Substitutions in an antibody Fv against an ESX-1 secretion-associated protein

An aspartate lies midway along a helical stretch of the target, an ESX-1 secretion-associated protein from Actinomycetes, with both acidic and basic residues around it. The binder is an antibody Fv modelled against this surface. Every structure here is predicted, and every statement about binding rests on a computed assessment of the interface, not on measurement.

Target sequence: MSVVFQADPAELRRLAEVHAQAIDQIKSARADNERMTSEAQTLGPLYHQVKASVDDVAAKRDAALASEQDRHEKMRDALLQSATEFEQREAENRARVTISPSDT

Starting design: VH: QVQLQQSGPRLVRPSQTLSLTCAISGDSINNARAYWSWIRQSPSRGLEWLGRTNVPDPGLDDYAVSVKSRITVNPDTSRNQFTLQLNSVTPEDTALYYCARLSRGFSLGGYAFDYWGQGTLVTVSS VL: QSALTQPASVSGSPGQSITISCTGTSSDVGGLGDVSWYQQHPDKAPKVLLYEVSKRPSGVSSRFSGSKSGNTASLTISGLQAEDQADYHCSSRGIPNQYVFGGGTKLTVL

Predicted structure:
Amino acid sequence: MSVVFQADPAELRRLAEVHAQAIDQIKSARADNERMTSEAQTLGPLYHQVKASVDDVAAKRDAALASEQDRHEKMRDALLQSATEFEQREAENRARVTISPSDT
Amino acid sequence: QVQLQQSGPRLVRPSQTLSLTCAISGDSINNARAYWSWIRQSPSRGLEWLGRTNVPDPGLDDYAVSVKSRITVNPDTSRNQFTLQLNSVTPEDTALYYCARLSRGFSLGGYAFDYWGQGTLVTVSS
Amino acid sequence: QSALTQPASVSGSPGQSITISCTGTSSDVGGLGDVSWYQQHPDKAPKVLLYEVSKRPSGVSSRFSGSKSGNTASLTISGLQAEDQADYHCSSRGIPNQYVFGGGTKLTVL
Repeated sequence: MSVVFQADPAELRRLAEVHAQAIDQIKSARADNERMTSEAQTLGPLYHQVKASVDDVAAKRDAALASEQDRHEKMRDALLQSATEFEQREAENRARVTISPSDT
Repeated sequence: QVQLQQSGPRLVRPSQTLSLTCAISGDSINNARAYWSWIRQSPSRGLEWLGRTNVPDPGLDDYAVSVKSRITVNPDTSRNQFTLQLNSVTPEDTALYYCARLSRGFSLGGYAFDYWGQGTLVTVSS
Repeated sequence: QSALTQPASVSGSPGQSITISCTGTSSDVGGLGDVSWYQQHPDKAPKVLLYEVSKRPSGVSSRFSGSKSGNTASLTISGLQAEDQADYHCSSRGIPNQYVFGGGTKLTVL
């Protein structure tokens, strides 16, 4: 089932909220990843190779999480824009001519 | 110690293409956690973001609505640099142009333009 | 007109605290956008002061602090010094995934 334009503005905003929740989870994962690198910095100088390996893995993981965050933000923004545009068209139609919608 | 060094012509005629280059040192253009960006500044418009590119994930490239039909940001991985091309310029494109790195997190922990080029004043005039 | 509104100028005396506001529409500043602040001295490129509303990069003085309430972000400079005289710009994400800047605020240190 396609979701495109079968939904009213409220459904578009609900879908945008799903993406907002994913963004929050990704931000939390990114914060945990940064905390791990901070904890590794407390290791003594004999653990230089461990610190470097943690830094490299954390950087790659953060780049992947950042890309996923940006994709969700792009989708959320598009859904919100579509909901707003639909609401504006409905308001303009009511202002011009007050006729019951024929969606039934 | 990331440094961004700009180059390019300072005078461009109307209807021509504005082309600027930004050379990167202290970082790689392939840095997955960076967007390589162009921003311009004028007295009438202030700072205005123009566009960004991420070499590893070009699906995340984006451009300001105001210039989207005329702009290209081209990475050159072999030279560790990127270019701005703005087509069909008018005198309203006269501005001080900056390249900048938009951090996507890790080194700052958030999104910000953390390194800027020196700026290039481009005049669009006959 | 910028989508983020800043006062055109503010002034303060050395040692005072000043606050610069950045107000947007619900689509430009709010719960979903990152807010960042930049200091720009004359004839220089901007320099990041704050990101994610209140976080400071390494090397930025703790005299700079930030907050957000509703659609308004604030930069506060405590212990004002002569070298703080500069332009200050806010920035946030806009929809659809654009970056927008405020019009800038000129700070004069008296």

Numbering runs sequentially along each chain. Binder residues are marked heavy or light, and all others belong to the target. Initially the aspartate, D70, hydrogen bonds with heavy Y35 and heavy Y111 and forms a salt bridge with heavy R104. Each candidate is made from, and compared with, the best design so far, the incumbent.

As far as binding goes, heavy R33Y with heavy Y111E is predicted to be severely detrimental. In the incumbent, heavy R33 pairs with D62, and heavy Y111 hydrogen bonds to R30 and D70. The candidate cannot be placed reliably, so repulsion between the new glutamate and D70 is only a plausible explanation.

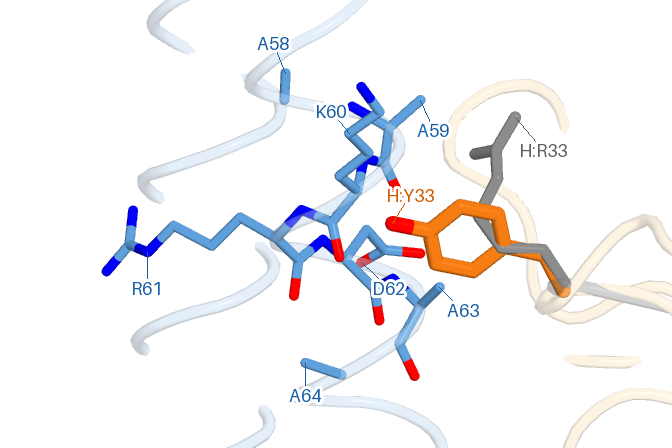
Heavy R33Y laid onto the earlier pose near A59, D62 and A63, with the old side chain gray, the new one orange and target residues blue. These views use one predicted model apiece and draw its polar contacts as dashes; some don't hold up in repeat predictions, and the text doesn't count them.

Once heavy R33Y and light N97H are made, the binder is expected to grip more loosely than the incumbent. Both original residues contact target acids, heavy R33 through its salt bridge to D62 and light N97 through a backbone hydrogen bond to D77. No dependable model shows what replaces these contacts.

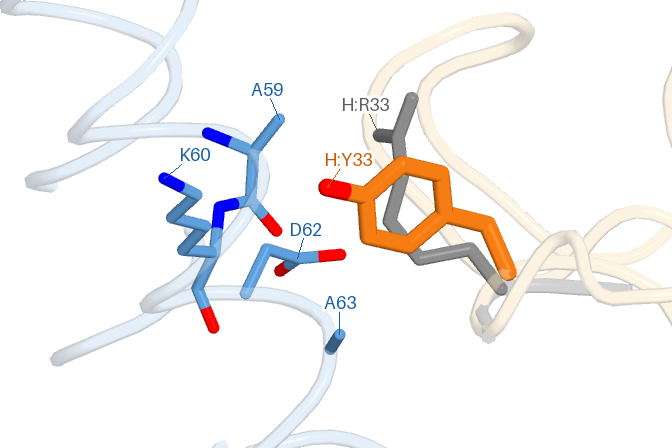
Heavy R33Y beside A59, K60, D62 and A63.

Introduced together, heavy P58G and heavy Y111D give a badly compromised predicted affinity. Heavy P58 has no lasting target contact, whereas heavy Y111 links R30 and D70. The new pose is uncertain, but glycine may loosen the loop, and aspartate would again bring negative charge toward D70.

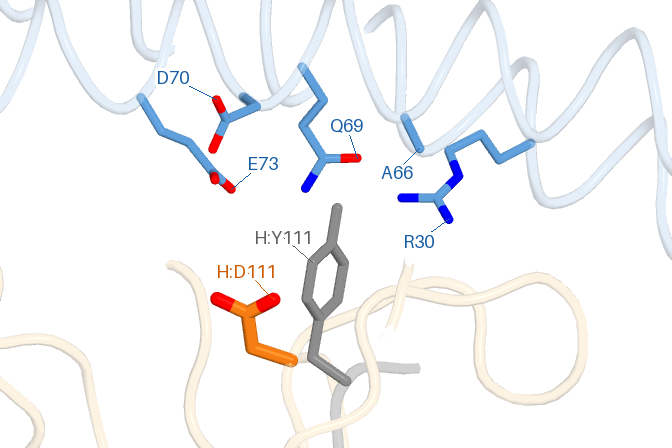
Heavy Y111D with R30, D70 and E73.

For predicted binding, heavy G59W is beneficial, and this candidate becomes the incumbent. Glycine offers only a backbone hydrogen bond to K74. Tryptophan keeps that bond and lies against R71, K74 and M75, whose long hydrocarbon segments probably suit its broad ring. Nearby, heavy D61 and heavy D62 gain polar contacts with K74, and heavy D57 bonds to S67 as heavy R104 releases it.

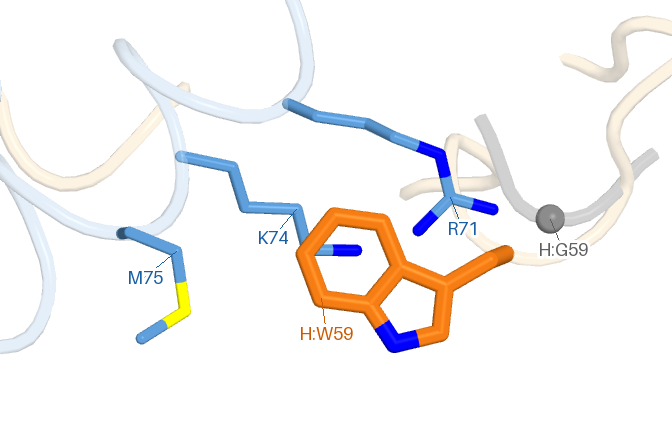
Heavy G59W with R71, K74 and M75.

With light R93E and light I95K in place, the modelled grip is far looser than the incumbent's. Light R93 now pairs with D77, despite lying near R76, and light I95 rests against the same aspartate. Reversing one charge and adding another at a hydrophobic contact may disrupt this patch, although no trustworthy pose confirms it.

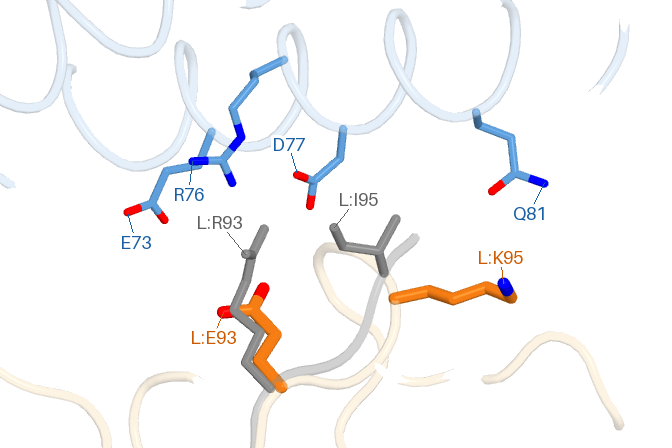
Light R93E and light I95K laid onto the earlier pose near E73, R76, D77 and Q81.

Introducing heavy R33I and heavy L108W conserves the predicted affinity. Isoleucine keeps the contact with A63 but cannot pair with D62, while tryptophan reaches R30, A31 and E34 from a previously unengaged position. The loss and gain may cancel, or both may be minor. As with every tie, the incumbent stays.

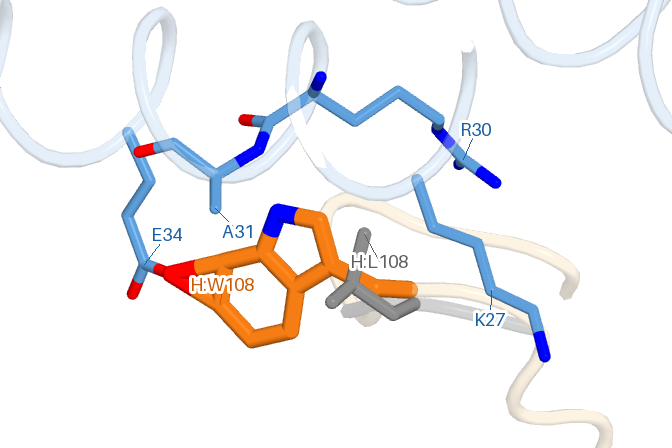
Heavy L108W with K27, R30, A31 and E34.

In terms of computed binding, heavy F106Y is neutral. Tyrosine meets E34 and D62 as phenylalanine does, losing the contact with A58. Its hydroxyl finds no hydrogen bond, which may explain the lack of benefit.

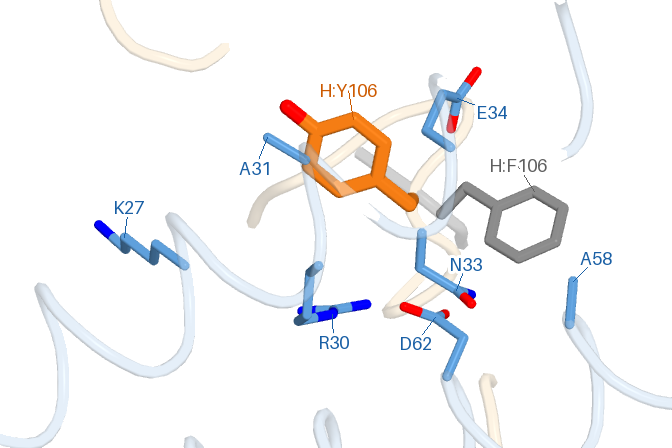
Heavy F106Y near E34, A58 and D62.

Once light L32Y and light R93K are made, the binder is predicted to hold the target more tightly, and both are carried forward. Where leucine only grazes R76, tyrosine lies against A20, R76 and L80 and hydrogen bonds to E17. Lysine pairs with E73 as well as D77. Either change could contribute, and this candidate alone cannot separate them.

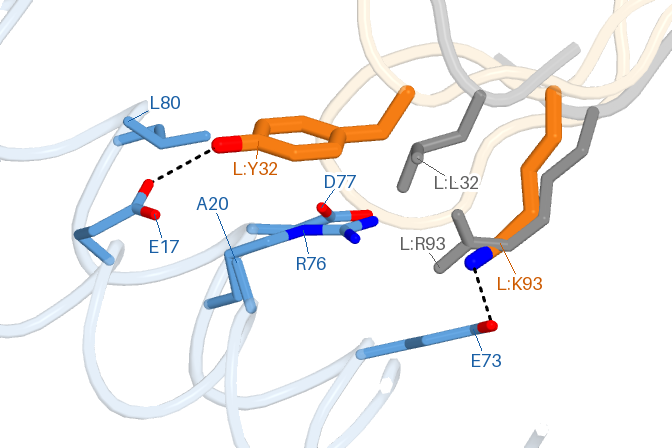
Light L32Y and light R93K with E17, A20, E73, R76, D77 and L80.

Brought into this new incumbent, heavy R33Y and heavy F106G leave the predicted affinity about the same. Tyrosine replaces the salt bridge to D62 with a hydrogen bond, and glycine gives up contacts with N33, E34, A58 and D62. Either the phenyl ring contributes little or the tyrosine compensates for it.

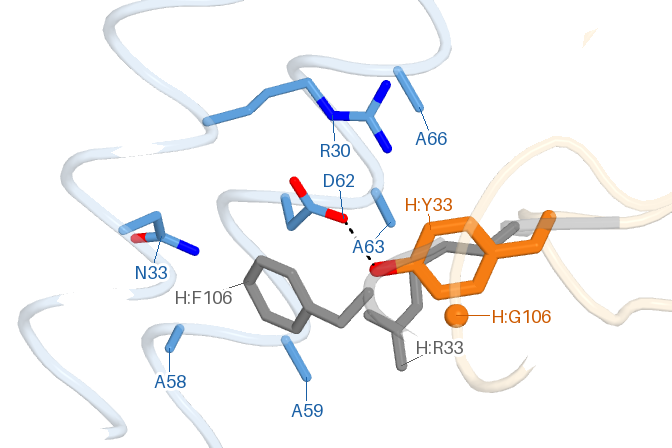
Heavy R33Y and heavy F106G near N33, A58, D62 and A63.

Where binding is concerned, heavy Y35R with heavy L60F is computed to be strongly detrimental. Arginine trades the tyrosine's hydrogen bond and packing against D70 for a salt bridge, while phenylalanine touches D70 and R71 as leucine does. Heavy W59 loses R71 and heavy D57 loses S67, suggesting a disturbed fit that the new charge pair cannot repay.

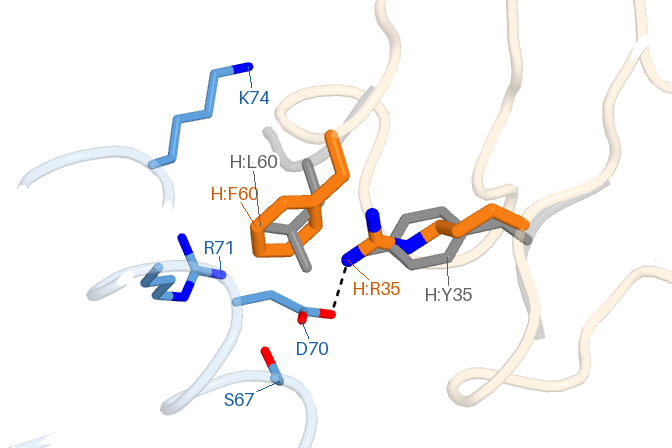
Heavy Y35R and heavy L60F with S67, D70, R71 and K74.

After heavy R33S and heavy F106E, the expected grip is about as tight as the incumbent's. Serine loses the D62 salt bridge and merely brushes A63, and glutamate touches only A59 in place of the ring's broader footprint. This edge of the interface appears tolerant.

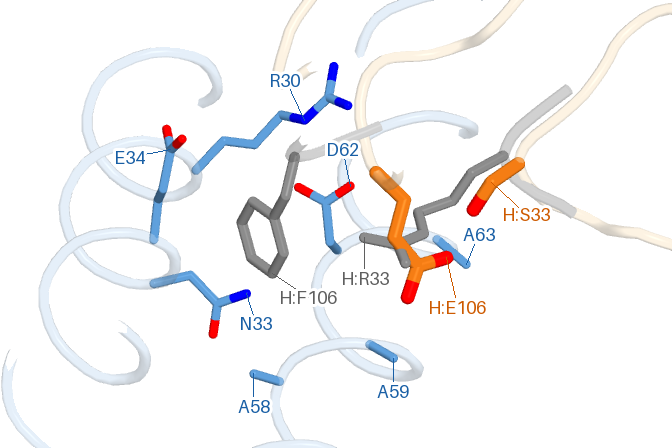
Heavy R33S and heavy F106E near E34, A59, D62 and A63.

Introduced as a pair, heavy S103D and light G33D also conserve the modelled affinity. Neither original residue touches the target consistently, and of the replacements only light D33 does, pairing with K27. An outlying salt bridge may barely repay the cost of taking its charges out of water.

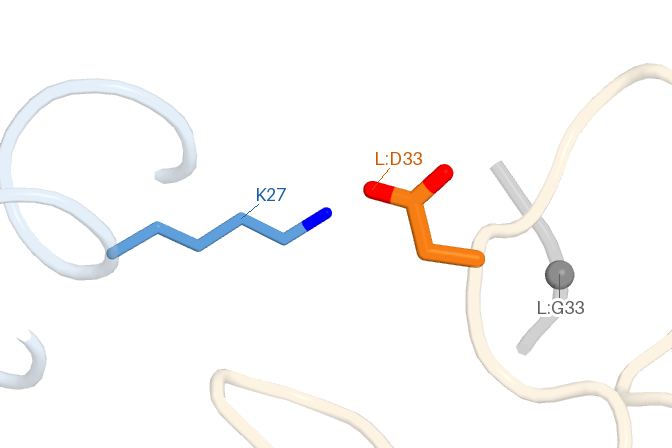
Light G33D beside K27, with the old binder laid onto the new pose.

As for predicted binding, heavy Y111F with light P96S is neutral. Phenylalanine loses the hydrogen bonds to R30 and D70 and scarcely reaches the latter, while serine reduces the proline's packing against D77 and Q81 to a glancing contact with Q81. The hydroxyl of heavy Y111 therefore seems dispensable.

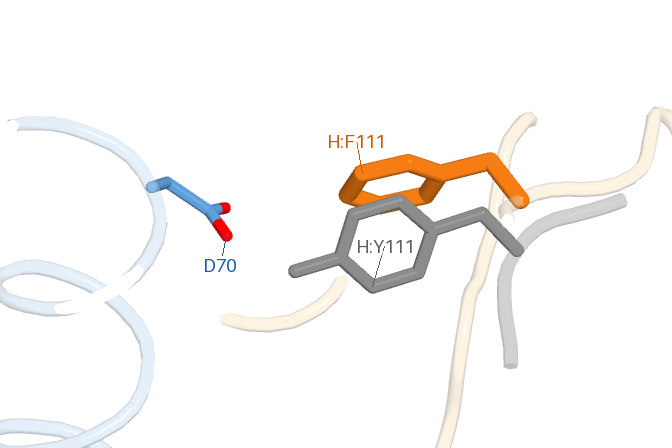
Heavy Y111F beside D70, with the old binder laid onto the new pose.

Once heavy D57Q and heavy Y111R are made, the binder is predicted to grip far more loosely. Glutamine keeps the bond to S67 but loses the salt bridge to R71, and arginine exchanges the tyrosine's contacts for salt bridges with D70 and E73. Heavy W59 and heavy L60 both lose packing against R71. Either substitution could be responsible, but every candidate so far with a charge at heavy 111 fares badly.

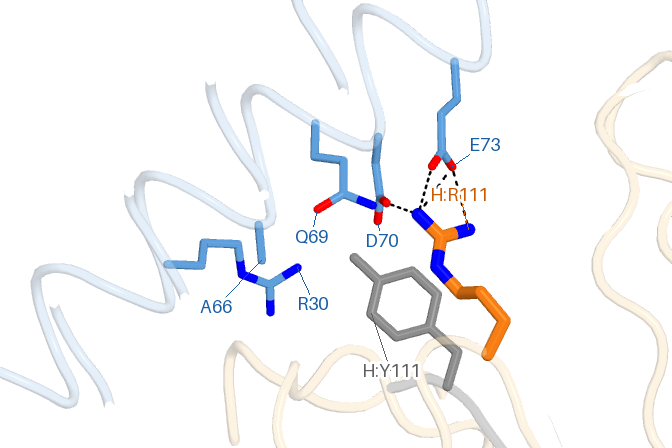
Heavy Y111R with R30, D70 and E73.

Introduced alone, the reversion light K93R conserves the computed affinity, and lysine stays. Arginine keeps the salt bridge to E73 but not the one to D77. Since either base serves, the earlier paired gain probably owes more to light L32Y.

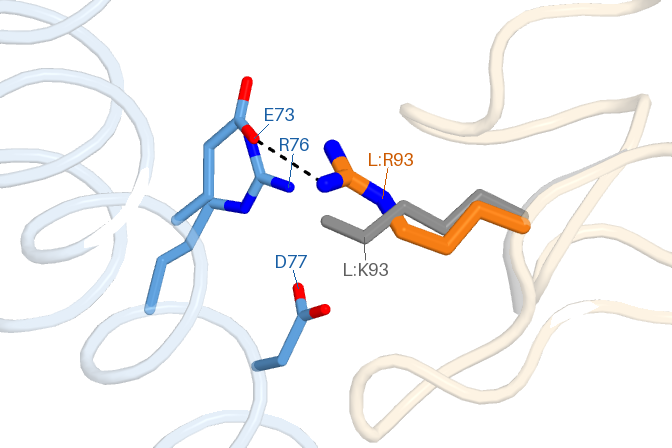
Light K93R with E73, R76 and D77.

As far as modelled binding goes, light G94A is neutral. Glycine and alanine both only skim D77, so the added methyl apparently finds little to cover. Light K93 loses its pairing with D77 without evident cost.

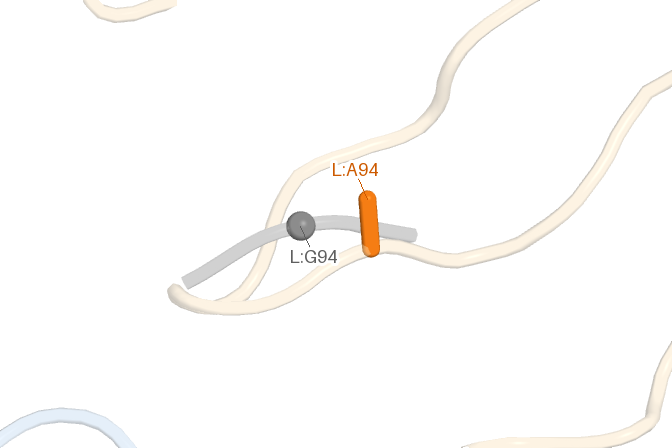
Light G94A, with no target residue close enough to be drawn.

With heavy R33Y and light Q98P made, the binder is expected to grip more tightly than the incumbent, and both are kept. In place of the arginine's salt bridge, tyrosine hydrogen bonds to D62 and the backbone of A63, lying against both and A66. Light 98 has no persistent target contact before or after, though proline might stiffen its loop. Heavy R33Y also occurs in weaker and unchanged candidates, so the credit belongs to the pair.

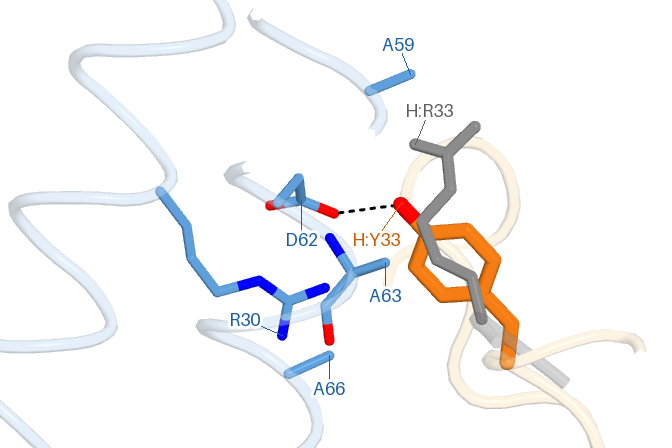
Heavy R33Y with R30, A59, D62, A63 and A66.

This candidate is the best overall, combining heavy R33Y and G59W with light L32Y, R93K and Q98P. Its predicted binding is far better than that of the starting design, and its interface is modelled with moderate confidence.

Final design: VH: QVQLQQSGPRLVRPSQTLSLTCAISGDSINNAYAYWSWIRQSPSRGLEWLGRTNVPDPWLDDYAVSVKSRITVNPDTSRNQFTLQLNSVTPEDTALYYCARLSRGFSLGGYAFDYWGQGTLVTVSS VL: QSALTQPASVSGSPGQSITISCTGTSSDVGGYGDVSWYQQHPDKAPKVLLYEVSKRPSGVSSRFSGSKSGNTASLTISGLQAEDQADYHCSSKGIPNPYVFGGGTKLTVL

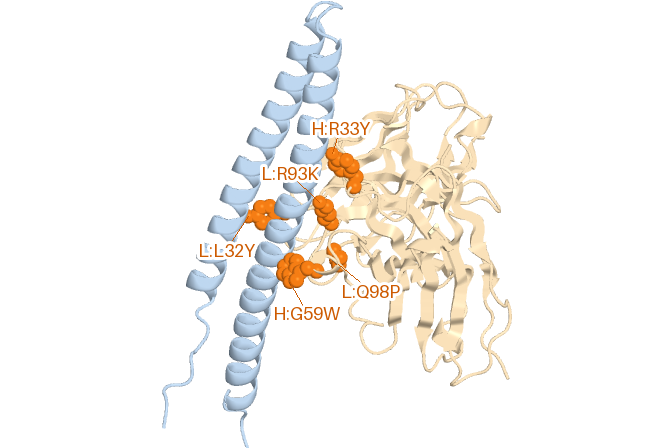
The whole final complex, with the target pale blue, the binder pale orange and side chains that differ from the start as orange spheres.

The predictions favor a binder that lays aromatic side chains along the target's helical surface and supports them with a few charge pairs. At the center, heavy Y35 and heavy R104 engage D70, with heavy L60 packed alongside and heavy D57 pairing with R71. The clearest single preference is for tryptophan at heavy 59, covering R71, K74 and M75. On the light chain, the favored arrangement is tyrosine at light 32 against R76, lysine or arginine at light 93 facing E73, and hydrophobic light I95 over D77, L80 and Q81. Tyrosine at heavy 33 is favored together with proline at light 98, whereas heavy 106 accepts varied side chains.

The models also favor keeping an uncharged aromatic residue at heavy 111, although it is not among the final design's contacts. The changes to avoid, each seen only in paired substitutions, are a charge at that position, heavy Y35R with heavy L60F, light R93E with light I95K and, less severely, light N97H with heavy R33Y. Although this surface is highly charged, an added salt bridge is no assurance of better predicted binding.